Biochemist: The target is a tetratricopeptide TPR_1 repeat-containing protein from Methanobacterium.

Target sequence: MGLLGPDRNSFYKKGLEKIQKGDFVGAIKHFDSTLAFDPEFAAAWCDKGVAFNNMGDNMEALKCYEKAIELDPSFLRAWYNKSVILYINDDFEGALKCTDKMLEMPLNESDQVNILNNKGMILNKLGRYREALDYYDKALEINPLEKVILENKKELEEKIGKK

Starting minibinder: MSKKEKKSAKKFLAFYKFLNSEQREAFDSLAEIIKNSEDPSESIKAFKEALSGVYFAEATFMLGYLLSLKK

Predicted structure:
């Protein structure tokens, strides 16, 4: 039967279009239709979480991201979204755990640079400044001209140097 | 200052800090275009193209936040 495949993809695509238009309630409706056809579609769970996050419902967003991770523990985007929402809620230890999991995965260079920098930012919030500098330096080893990371490093060095 | 405005500002600043240099430049350029443009449709398309291959929850939220500030 090809009914599951075409119907699933059609509803999922419509959900993504609703996200892009800012219709997050409509997006959730289409993702729910997608998940009725394929409850193990991790991307649909993750994007349902995106819709909840944009509506300000962080608790429901986290549940969706966690479901996506349960279904596919290697789903980088779900881990990333979870880490950011935890960071925003000042759960820096939780964000750090997510970041450590992502660094265990195969990463392209761009993702590796971004995630190493994110770990540095989280460690800075935790007051673990030397470790934060080390992770900024690891990211700069891969992309030495990344201006945001150079700025983060400079700001932290200035903070430490005030002592 | 309203609690909702405080939460939105905190979320925006956190998302902005997670952007790399290329993404920040794309967002800053888009913000300037939106401030000077009456039609956000082309600006939204340009922003999505600048982030080609990457769709993060923060990108969608930041665009909505920026557009809400214009009004």
């Amino acid at each position: 039967m090809g009914l599951l495949g075409p119907d699933r993809n059609s509803f999922y695509k419509k959900g993504l279009e609703k996200i892009q238009k800012g219709d997050f309630v409509g997006a959730i409706k289409h993702f729910d239709s997608t998940l009725a056809f394929d409850p193990e579609f991790a991307a649909a769970w993750c994007d349902k979480g995106v819709a909840f996050n944009n509506m300000g419902d962080n608790m429901e967003a986290l549940k969706c991201y966690e479901k996506a991770i349960e279904l596919d523990p290697s789903f980088l985007r779900a881990w990333y979204n979870k880490s950011v929402i935890l960071y925003i809620n000042d759960d820096f230890e939780g964000a750090l755990k997510c970041t450590d999991k992502m660094l265990e995965m195969p990463l392209n260079e761009s993702d590796q640079v971004n995630i190493l920098n994110n770990k540095g930012m989280i460690l800075n919030k935790l007051g673990r400044y030397r470790e934060a500098l080390d992770y900024y330096d690891k990211a700069l080893e891969i992309n030495p001209l990344e201006k945001v990371i150079l700025e983060n490093k400079k700001e932290l060095e200035e903070k430490i140097g005030k002592k | 200052m309203s609690k909702k405005e405080k939460k939105s500002a905190k979320k925006f600043l956190a998302f902005y800090k997670f952007l790399n240099s290329e993404q920040r430049e794309a967002f800053d350029s888009l913000a300037e275009i939106i401030k000077n443009s009456e039609d956000p449709s082309e600006s939204i398309k340009a922003f999505k193209e600048a982030l080609s291959g990457v769709y993060f929850a923060e990108a969608t939220f930041m665009l909505g936040y920026l557009l809400s500030l214009k009004k």

Structural biologist: The structures are computed rather than measured, and every binding verdict is a prediction from a modelled interface.

Biochemist: Is S21K, in the binder's second helix, favourable for binding?

Structural biologist: No, it is predicted to be unfavourable. Ser21 hydrogen-bonds to the target's Glu146 and the backbone of Lys147 and Val148. The mutant has no reliable pose, perhaps because lysine is too long to replace that closely held hydroxyl.

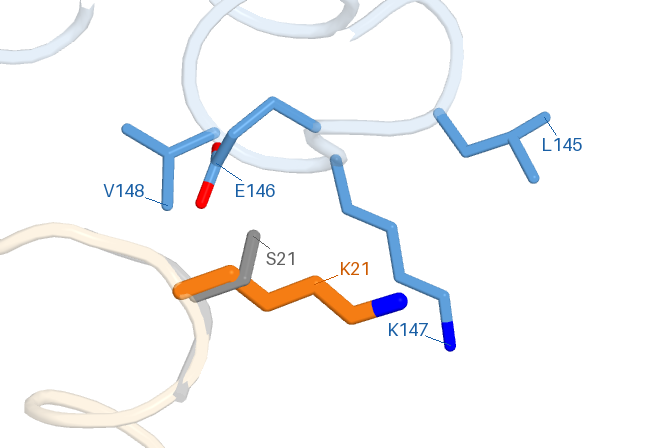
S21K overlaid on the earlier pose near Glu146, Lys147 and Val148, with the old side chain gray, the new orange and target residues blue. Each close-up shows one of several predicted models, with close polar atoms joined by dashes; some don't hold up in repeat predictions, and the text doesn't count them.

Biochemist: How does F18K, in helix 1, affect the bound state?

Structural biologist: It is strongly destabilised in the prediction. Phe18 rests against the target's Val84, Tyr87, Asn118 and Met121. With lysine the binder cannot be placed confidently; a charge probably suits this largely nonpolar patch poorly.

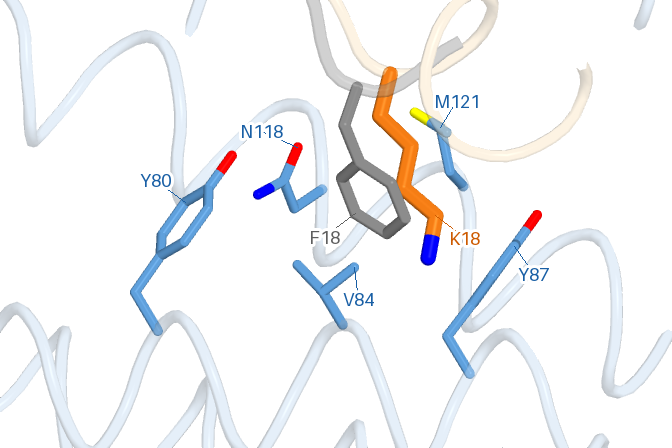
F18K overlaid on the earlier pose near target Val84, Tyr87 and Met121.

Biochemist: Does F18N increase binding, decrease it or leave it unchanged?

Structural biologist: Predicted binding decreases sharply, with no dependable pose. Asparagine is uncharged but small and polar, so it likely cannot cover the surface the ring did.

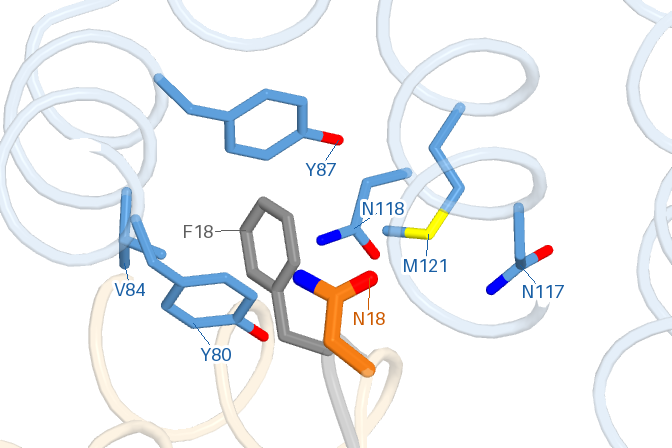
F18N overlaid on the earlier pose near target Val84, Tyr87 and Asn118.

Biochemist: Is N20Y, in the loop after helix 1, a favourable change?

Structural biologist: No, the prediction is unfavourable. The binder's Asn20 only grazes the target's Asn114, Glu146 and Val148, and the mutant's placement is uncertain. Such light contacts explain little, though tyrosine may be too bulky.

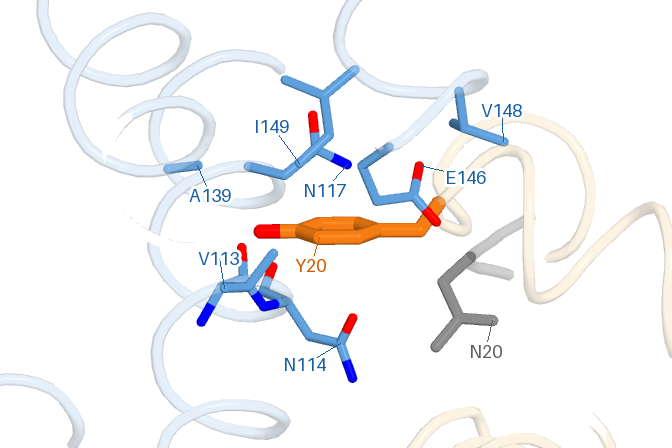
N20Y overlaid on the earlier pose near target Asn114, Glu146 and Val148.

Biochemist: What does F15K, in helix 1, do to the bound state?

Structural biologist: Its predicted stability is about the same. Phe15 touches the target's Val84 and Ile88, while lysine keeps only Ile88. The binder's Lys11 loses its hydrogen bonds to target Asn53, but new ones to target Asn152 and Tyr80 may compensate. The starting design remains the current lead.

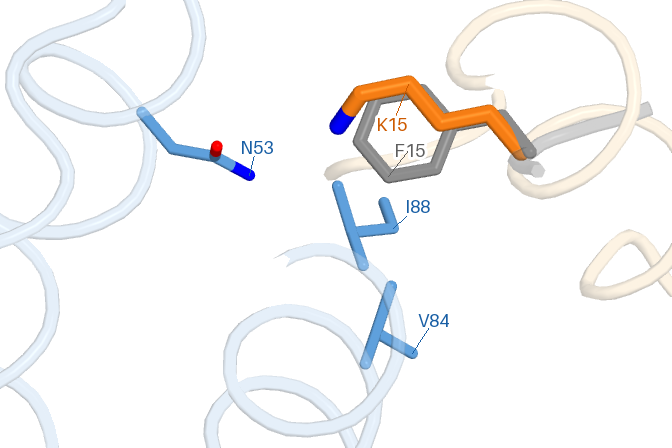
F15K beside target Asn53, Val84 and Ile88.

Biochemist: How would you classify the effect of F18E on binding?

Structural biologist: As a large predicted decrease, without a trustworthy pose. Both charges fare badly here, suggesting that the loss of nonpolar packing matters more than the sign.

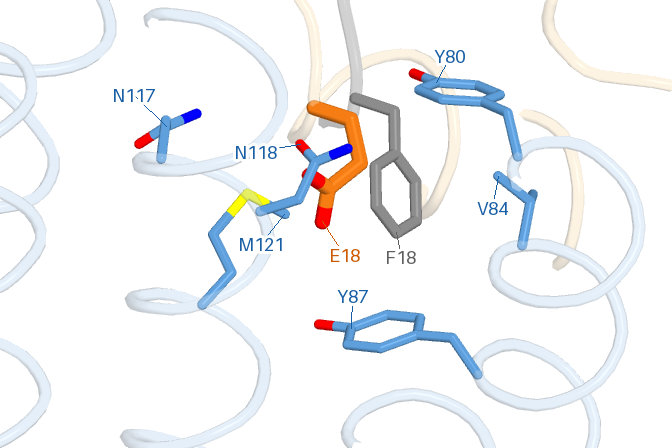
F18E overlaid on the earlier pose near target Val84, Tyr87 and Met121.

Biochemist: Does F61H, in helix 4, favour binding?

Structural biologist: No, it is predicted to harm it, and the pose becomes doubtful. Phe61 hydrogen-bonds to the target's Asn54 through its backbone, which histidine shares, so that contact doesn't explain the loss.

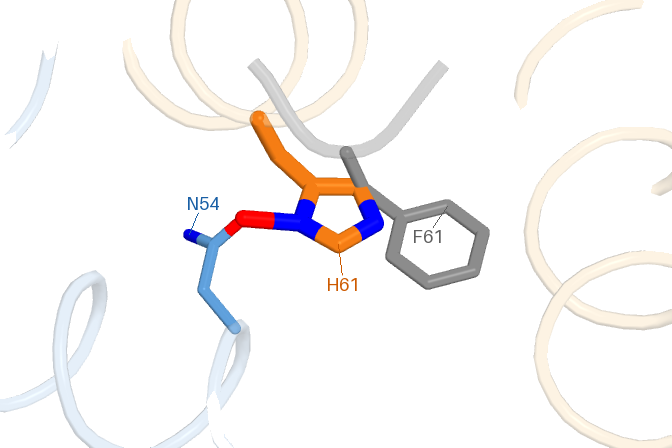
F61H beside target Asn54.

Biochemist: How would you characterise the bound state with F18P?

Structural biologist: Greatly destabilised, by the model, with no convincing pose. Proline removes the ring that covers target Val84 and Tyr87, and may also distort helix 1.

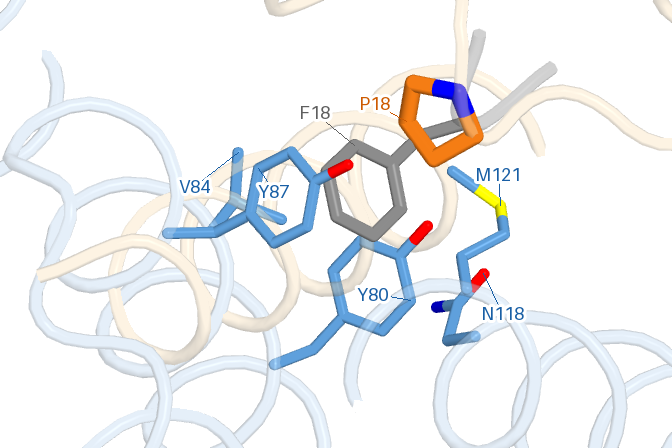
F18P overlaid on the earlier pose near target Val84, Tyr87 and Met121.

Biochemist: Does binding rise, fall or hold with F18K and T60S together?

Structural biologist: It is predicted to fall steeply, and the pose is unresolved. Thr60, in helix 4, lies against the target's Phe24 and Asn54, and serine lacks its methyl group. F18K alone already gives a large drop, so the contribution of T60S is unknown.

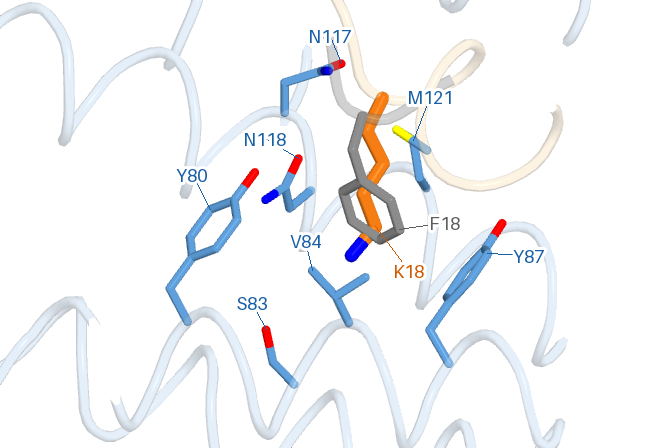
The double mutant's F18K overlaid on the earlier pose near target Val84 and Tyr87.

Biochemist: Would K48R, in helix 3, be favourable?

Structural biologist: Yes, strongly so in the prediction. Lys48 hardly reaches the target's Gln20, whereas arginine packs against it and hydrogen-bonds to its side chain and backbone. The longer reach and multiple hydrogen-bond donors probably explain this. The binder's Lys11 also gains a bond to target Asn58, and helix 4 adds packing on target Val50 and Asn54. This mutant becomes the current lead.

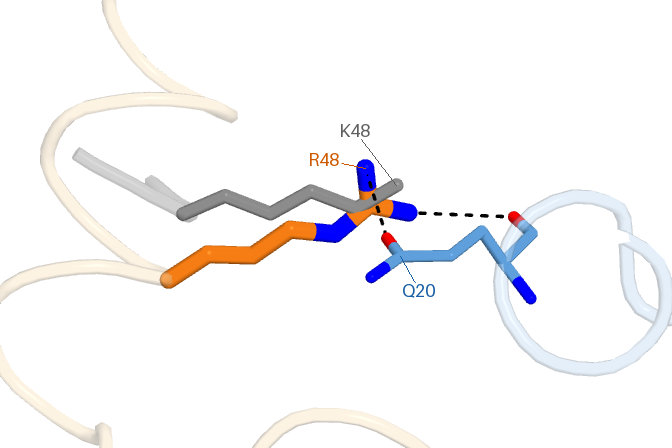
K48R beside target Gln20.

Biochemist: What is the impact of R48Y on the bound state?

Structural biologist: It is predicted to be destabilised. Tyrosine still leans on target Gln20 but makes neither hydrogen bond, suggesting that packing alone is not enough. Arg48 stays.

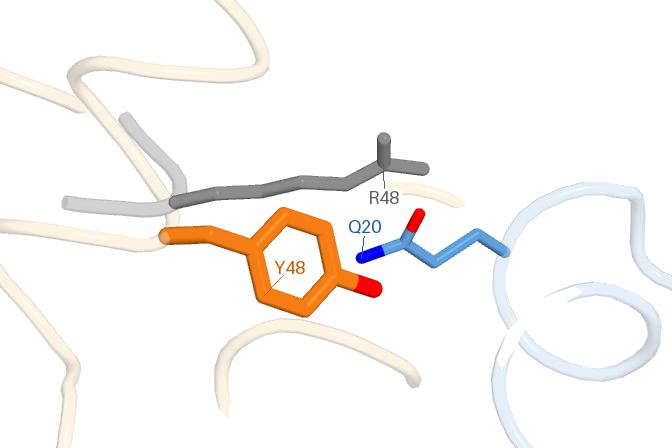
R48Y beside target Gln20.

Biochemist: Is binding increased, decreased or unchanged by R24P?

Structural biologist: Heavily decreased, in the model. The binder's Arg24, in helix 2, lies against target Val148, and the mutant has no credible pose. Proline lacks both that reach and the backbone NH a helix normally uses, and either could matter.

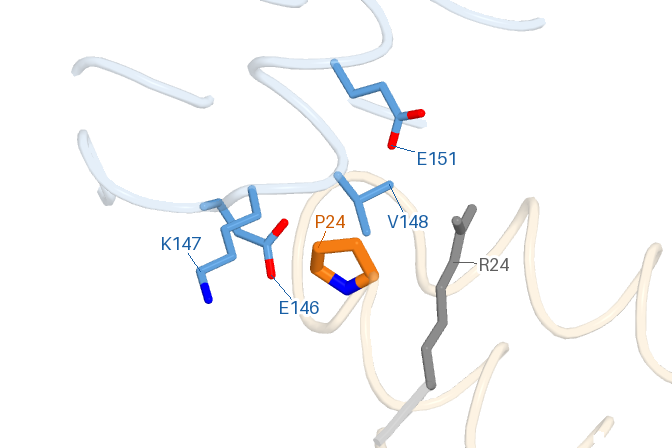
R24P overlaid on the earlier pose near target Val148 and Glu151.

Biochemist: Are K17E and E58F favourable as a pair?

Structural biologist: They are predicted to be roughly neutral. In helix 1, Lys17 just brushes the target's Met121, while glutamate hydrogen-bonds to its Tyr87. In helix 4, Phe58 gives up glutamate's hydrogen bond to target Tyr80, keeps the packing there and adds Val84. The two effects can't be separated, and neither mutation is kept.

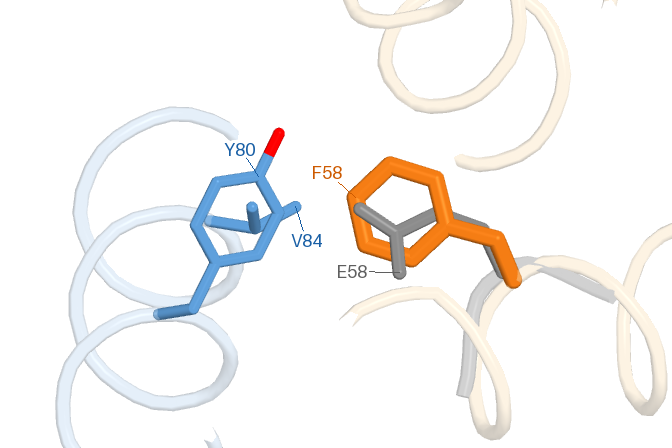
The double mutant's E58F beside target Tyr80 and Val84.

Biochemist: What happens to the bound state with E58I alone?

Structural biologist: It is predicted to be stabilised, making this the current lead. The contacts don't show why: isoleucine loses the hydrogen bond and only skims target Tyr80 and Val84, while the binder's Asn20, Tyr55 and Thr60 each lose a contact. Removing a charge beside nonpolar surface may help, as may isoleucine's particular shape.

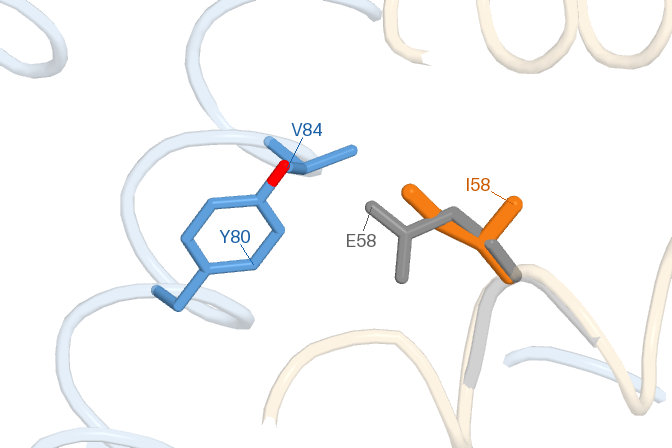
E58I beside target Tyr80 and Val84.

Biochemist: How would you classify binding with F15L plus V54L?

Structural biologist: Increased, according to the prediction. Leu15 keeps target Ile88 but lets go of Val84. In the binder's loop before helix 4, Val54 touches target Leu76 and Tyr80, and the longer leucine also reaches Arg77 and Asp111. Its neighbour Tyr55 gains packing on Tyr80 and a hydrogen bond to Asp111, though helix 1 loses contacts through Lys11 and Ala14. The loop's broader fit is a plausible cause, but neither mutation is tested alone. Both enter the current lead.

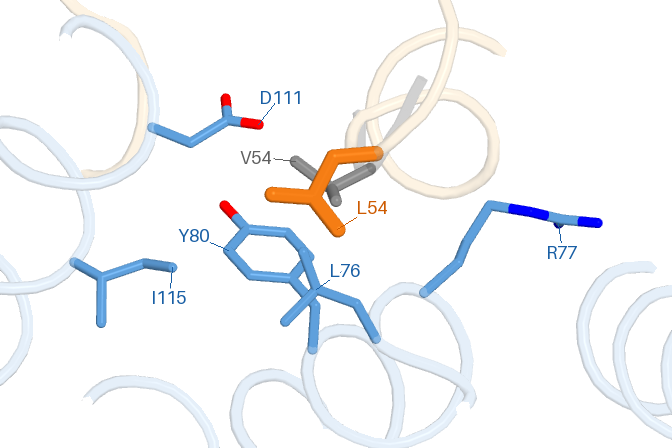
The double mutant's V54L beside target Leu76, Arg77, Tyr80 and Asp111.

Biochemist: Is F18M a favourable change?

Structural biologist: It is predicted to be about neutral, so Phe18 stays. Methionine retains target Val84 and Tyr87, loses Asn118 and Met121, and adds a backbone hydrogen bond to Asn114. The binder's Lys10 gains a salt bridge to target Asp90, while Ser21 and Tyr55 lose hydrogen bonds. Given the other substitutions here, a sizeable hydrophobic side chain seems to matter more than aromaticity.

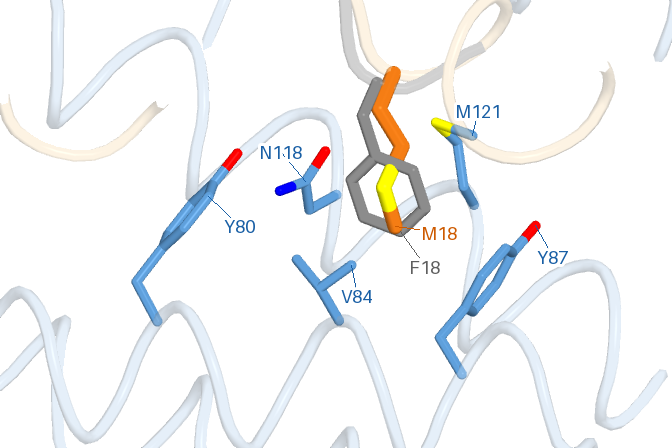
F18M beside target Val84, Tyr87, Asn118 and Met121.

Biochemist: Which design is best overall?

Structural biologist: The one carrying F15L, K48R, V54L and E58I. It has a confidently modelled interface and is predicted to bind far better than the start.

Final sequence: MSKKEKKSAKKFLALYKFLNSEQREAFDSLAEIIKNSEDPSESIKAFREALSGLYFAIATFMLGYLLSLKK

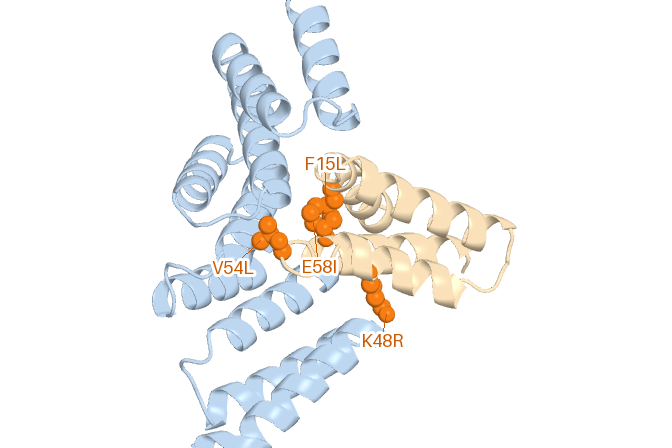
The final complex, with the target pale blue, the binder pale orange and the changed side chains as orange spheres.

Biochemist: So what does this target want from a binder?

Structural biologist: The predictions favour a large hydrophobe, phenylalanine or methionine, at binder position 18, against target Val84 and Tyr87. They favour serine at 21 for hydrogen bonds around target Glu146, and arginine at 48 to engage target Gln20. Isoleucine suits 58, beside target Tyr80. Leucine at 54 fits the same region, though its evidence is shared with position 15, which tolerates substitution. Helix 4 also covers target Ile19, Phe24, Val50 and Asn54 through the binder's Phe56, Ala57, Thr60 and Phe61.

The predictions argue against charged or small polar residues at binder position 18, proline at 18 or 24, tyrosine at 20 or 48, lysine at 21 and histidine at 61.